# Antibody Fv mutants against a RelE/StbE family addiction module toxin

Target toxin sequence: MHLISMKAILDAVNTFPHHKEELLLLGRVIEKGNCPTPAALKKLYPTLDNFKYLDKHYIIDIANNNLRVVALIFFESQKFYVRHVFTHKEYDRFTDKHRAKGKK

Starting Fv, with heavy (HC) and light (LC) chains each numbered sequentially: VH: EVQLVQSGAEVKKPGSSVKVSCKASGYTLRYYIVSWVRQAPGQGLEWMGEILPVIDGTYYAQKFQGRVTITADESTSTAYMELSSLRSEDTAVYYCARTMYSLRFVLDYWGQGTLVTVSS VL: NFMLTQPHSVSESPGKTVTISCTRSSGDISGNRVQWYQQRPGSAPTTVIYRGSNRPSGVPDRFSGSIDSSSNSASLTISGLKTEDEADYYCQSGDFSLKVSVFGGGTKLTVL

All structures and binding effects were predicted by computation, and none was measured.

## 1. HC Val54 and LC Ser97

With isoleucine in place of HC Val54 and leucine in place of LC Ser97, the mutant was predicted to perform on par with the baseline, initially the starting design. Ile54 kept valine's contact with target Val29 but exchanged Lys32 for Leu44. Leu97, like serine, only grazed the target, so the added hydrophobic bulk apparently found little to bury.

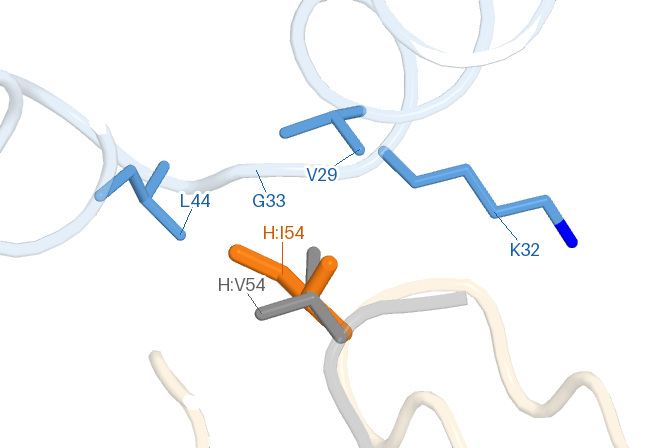
Isoleucine (orange) in place of HC Val54 (gray), with target Val29, Lys32 and Leu44 (blue). Only one of the repeated predictions is pictured each time, with dashes for its possible hydrogen bonds; the text follows the consensus of the predictions, so the two can differ.

## 2. HC Val54 and LC Lys99

Introducing threonine in place of HC Val54 and arginine in place of LC Lys99 produced no appreciable shift in predicted binding. Thr54 rested against target Leu44 instead of Val29 and Lys32. Arg99 preserved the salt bridge to target Glu21, although its positive charge lay near target Arg28.

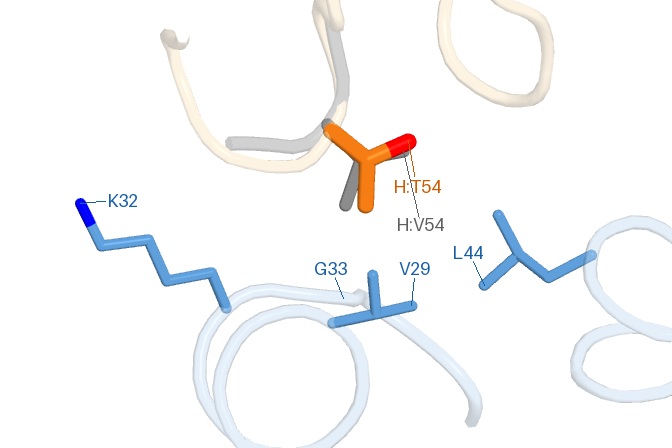
Threonine in place of HC Val54, with target Val29, Lys32 and Leu44.

## 3. HC Ile55 and Tyr101

Phenylalanine in place of HC Ile55, with tryptophan in place of HC Tyr101, was computed to be strongly detrimental. Ile55 had lain against the target's helical Leu25, Arg28, Val29 and Lys32, and Tyr101 against Val29, Leu44 and Tyr45. The mutant could not be placed reliably. Larger rings may have crowded this surface, but their separate effects were unresolved.

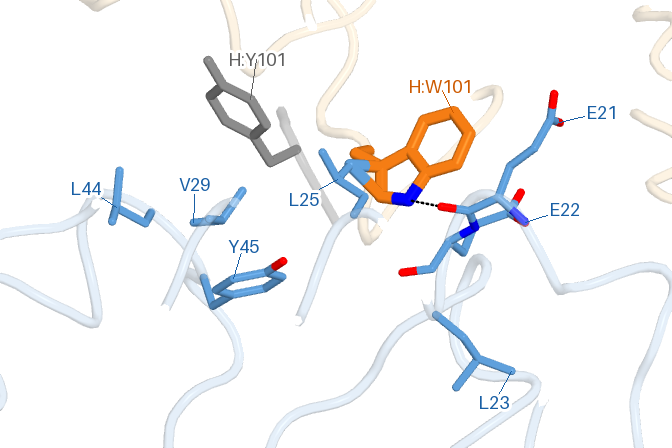
Tryptophan in place of HC Tyr101, with target Leu25, Val29, Leu44 and Tyr45.

## 4. HC Tyr32

The mutant with aspartate in place of HC Tyr32 appeared, in the model, to bind far less strongly than the baseline. Tyrosine had only brushed target Lys43, and the mutant gave no dependable pose, so contacts did not explain the loss. The ring may have supported the binder's own loops.

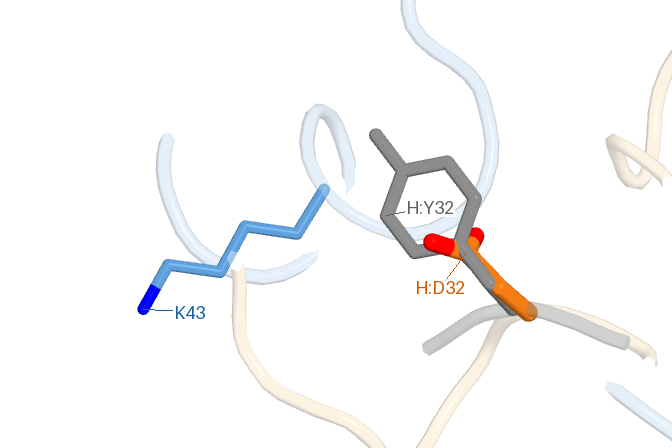
Aspartate in place of HC Tyr32, overlaid on the baseline pose, with target Lys43.

## 5. HC Leu103

With arginine in place of HC Leu103, the binder was expected to hold the target about as well as the baseline. Leucine in CDR-H3 had packed against target Asn64, which arginine scarcely reached, suggesting that this contact contributed little.

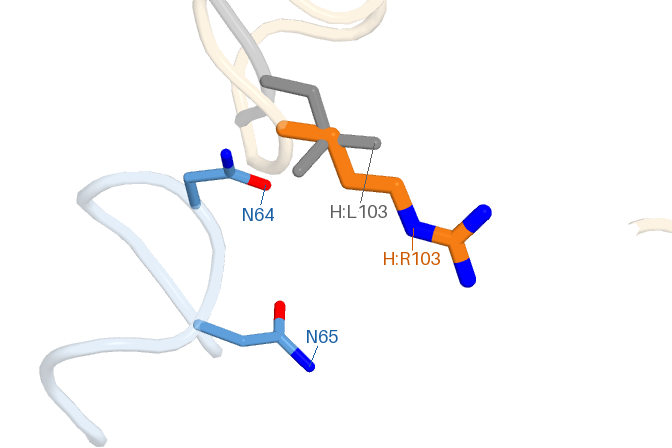
Arginine in place of HC Leu103, with target Asn64 and Asn65.

## 6. HC Ile55

The mutant carrying only phenylalanine in place of HC Ile55 was predicted to perform worse than the baseline. Isoleucine's fit along the target helix gave way to an uncertain pose, perhaps because a rigid ring suited the site poorly. The loss was smaller than in mutant 3, implying that HC Trp101 had added harm there.

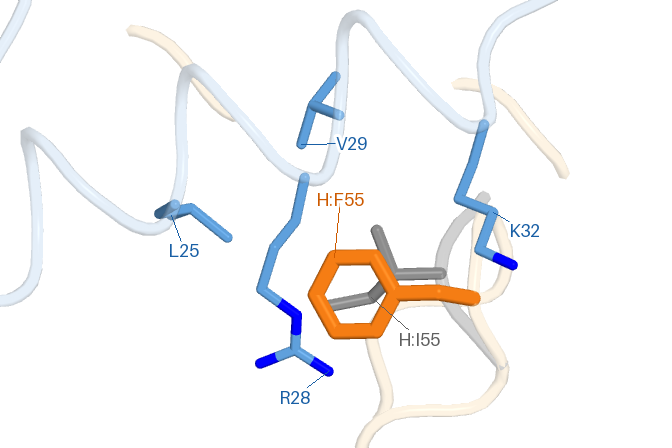
Phenylalanine in place of HC Ile55, with target Leu25, Arg28, Val29 and Lys32.

## 7. HC Gly57 and LC Arg33

Introducing glutamate in place of HC Gly57 and tyrosine in place of LC Arg33 improved predicted binding. Where glycine had made no lasting contact, Glu57 in CDR-H2 packed against target Arg28 and formed a salt bridge with it. In CDR-L1, arginine's hydrogen bonds to target His19 and the His18 backbone were replaced by tyrosine packing against Asn64 and Asn66 and hydrogen bonding to Asn66. HC Arg104 also gained contact with target Leu25, while HC Ser102 lost Tyr45.

Charge pairing, the tyrosine's fit to the asparagines, or both could have supplied the gain. Both substitutions entered the baseline.

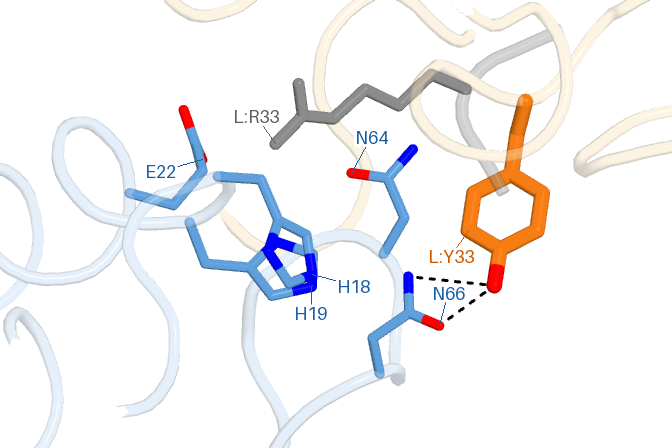
Tyrosine in place of LC Arg33, with target His18, His19, Asn64 and Asn66.

## 8. HC Thr28

Tryptophan in place of HC Thr28 was computed to be inconsequential. Both side chains merely skimmed target Lys43, consistent with a peripheral CDR-H1 position where a large ring added no useful packing.

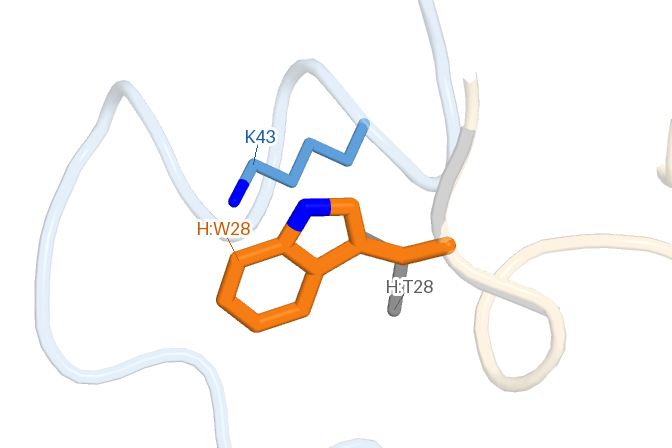
Tryptophan in place of HC Thr28, with target Lys43.

## 9. HC Tyr59

The mutant with glutamate in place of HC Tyr59 seemed, as modelled, to bind about as strongly as the baseline. Tyrosine had lightly touched target Arg28, whereas glutamate made no persistent contact. An acid in that arginine's neighborhood was evidently not enough to form a salt bridge.

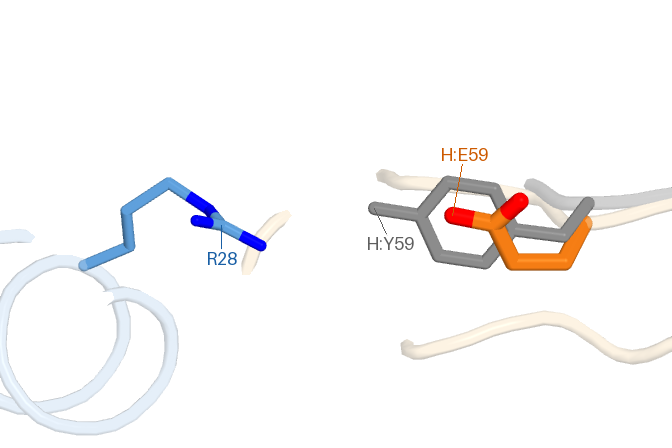
Glutamate in place of HC Tyr59, with target Arg28.

## 10. HC Tyr101

With isoleucine in place of HC Tyr101, the binder was expected to bind better than the baseline. Isoleucine retained target Val29 and Tyr45 but not Leu44. Neighboring HC Ser102 regained target Tyr45, while HC Val54 lost Val29. A compact aliphatic side chain plausibly fitted this hydrophobic patch better than an aromatic one, in keeping with tryptophan's apparent cost. Ile101 was carried forward.

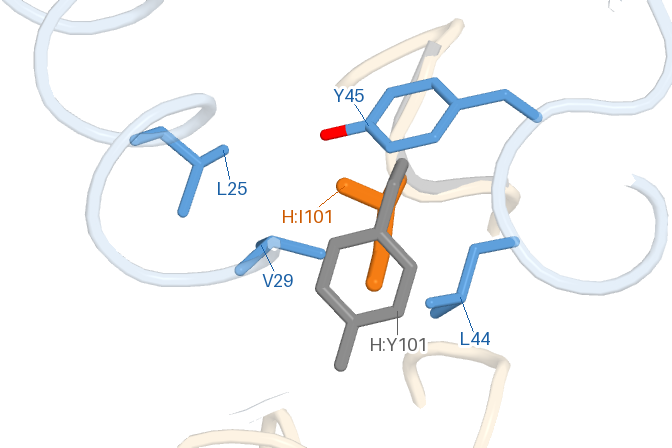
Isoleucine in place of HC Tyr101, with target Val29, Leu44 and Tyr45.

## 11. HC Glu57

The mutant with aspartate in place of HC Glu57 was predicted to perform far worse than the baseline. The salt bridge to target Arg28 survived, but HC Arg30 lost its hydrogen bond to the target Lys32 backbone, and HC Ser102 and Leu103 lost contacts with Asn64. Other contacts formed, including a hydrogen bond from HC Tyr59 to target Arg28. The shorter acid may have shifted the binder to reach its partner, although the contacts did not account for so large a loss.

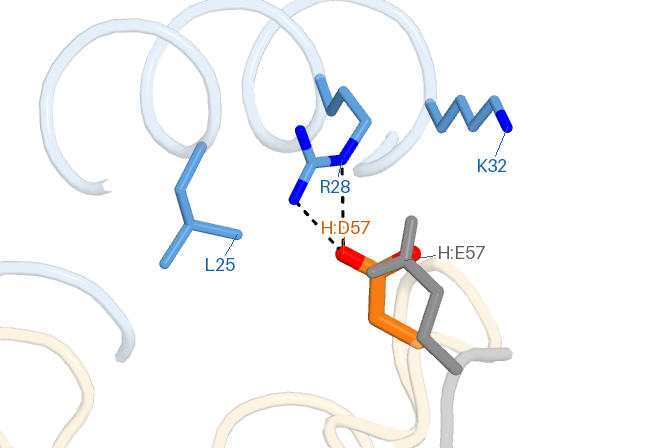
Aspartate in place of HC Glu57, with target Leu25, Arg28 and Lys32.

## 12. HC Tyr32 and Arg104

Introducing phenylalanine in place of HC Tyr32 and proline in place of HC Arg104 brought a decline in predicted binding. Position 32 remained marginal to target Lys43. Arg104 had provided a salt bridge to target Glu22, packing against Leu25 and a backbone hydrogen bond to Asn64, whereas proline only grazed Asn64. Lacking both charge and a backbone amide hydrogen, proline was the likelier cause, but neither substitution was tested alone.

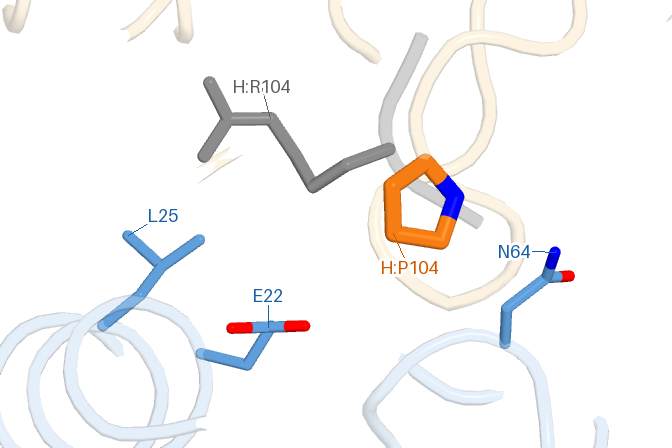
Proline in place of HC Arg104, with target Glu22, Leu25 and Asn64.

## 13. HC Arg30

Histidine in place of HC Arg30 was computed to be beneficial. Arginine's hydrogen bond to the target Lys32 backbone disappeared, and histidine made only glancing contact with Asn34. However, HC Tyr31 gained a hydrogen bond to the target Asn34 backbone and packing against Ala40, and HC Ile101 reached Leu44. CDR-H3 meanwhile lost contacts with target Asn64 and its salt bridge to Glu22. The benefit was probably indirect, arising from how neighboring residues settled. His30 joined the baseline.

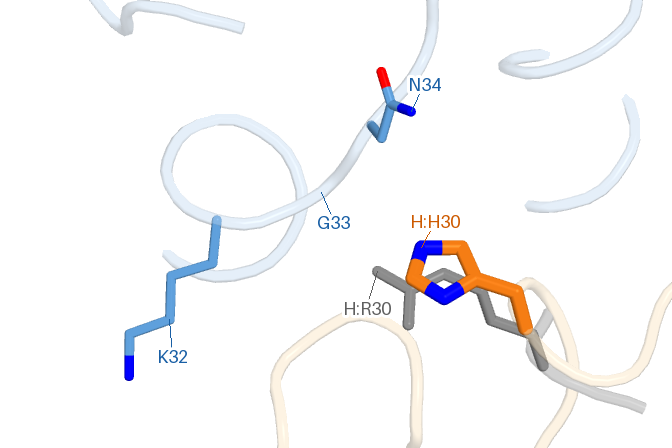
Histidine in place of HC Arg30, with target Lys32, Gly33 and Asn34.

## 14. HC Thr28 and Ile55

The mutant with glutamate in place of both HC Thr28 and HC Ile55 appeared, by prediction, to bind far less strongly than the baseline. Thr28 had hardly met target Lys43, whereas Ile55 had packed against Arg28, Val29 and Lys32. No trustworthy pose emerged. Placing a charge against hydrophobic Val29 may have been costly despite the basic residues nearby, though the two substitutions were not separated.

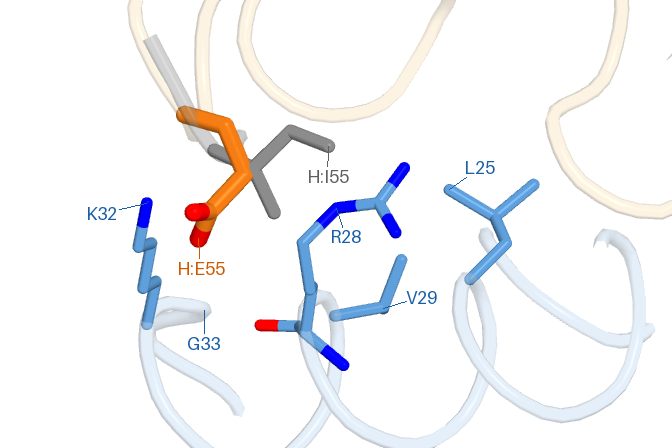
Glutamate in place of HC Ile55, overlaid on the baseline pose, with target Arg28, Val29 and Lys32.

## 15. LC Asn32

With serine in place of LC Asn32, binding was expected to stay about the same, and the baseline was retained. Asparagine had engaged target Asn64 and Asn66 in the starting design, but in this background neither it nor serine held a stable contact.

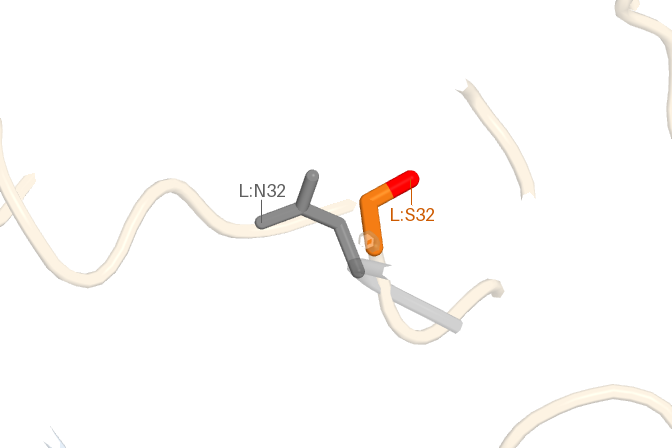
Serine in place of LC Asn32, with no target residue near enough to draw.

## The best design and what the predictions favored

Mutant 13 ranked best, with this sequence: VH: EVQLVQSGAEVKKPGSSVKVSCKASGYTLHYYIVSWVRQAPGQGLEWMGEILPVIDETYYAQKFQGRVTITADESTSTAYMELSSLRSEDTAVYYCARTMISLRFVLDYWGQGTLVTVSS VL: NFMLTQPHSVSESPGKTVTISCTRSSGDISGNYVQWYQQRPGSAPTTVIYRGSNRPSGVPDRFSGSIDSSSNSASLTISGLKTEDEADYYCQSGDFSLKVSVFGGGTKLTVL

It carried HC His30, Glu57 and Ile101 and LC Tyr33, and was predicted to bind far better than the starting design, through a confidently modelled interface.

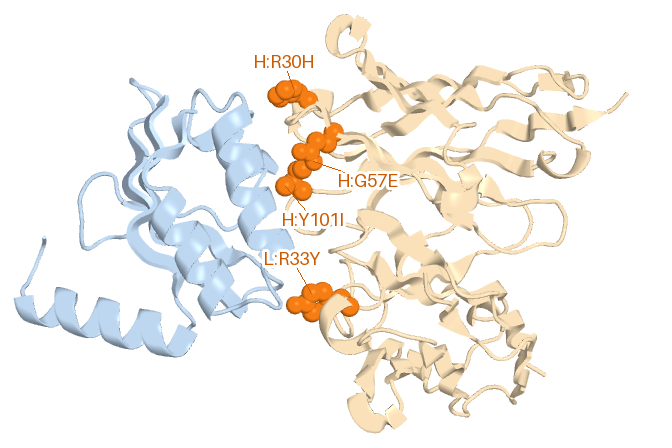
The final complex, with the target pale blue, the binder pale orange and substituted side chains as orange spheres.

The predictions favored hydrophobic packing around target Val29, Leu44 and Tyr45, supplied by compact, branched isoleucines at HC 55 and 101 and flanked by the ring of HC Tyr31. Complementary charges bordered this patch: glutamate at HC 57 for target Arg28 and Lys32, lysine or arginine at LC 99 for Glu21, and LC Arg51 for Glu22. Histidine was preferred to arginine at HC 30. LC Tyr33 engaged the target's Ala63–Asn64 loop, although its own benefit was never isolated.

The predictions disfavored phenylalanine at HC 55 and aspartate at HC 32 or 57. Paired substitutions also argued, less directly, against glutamate at HC 55, tryptophan at HC 101 and proline at HC 104.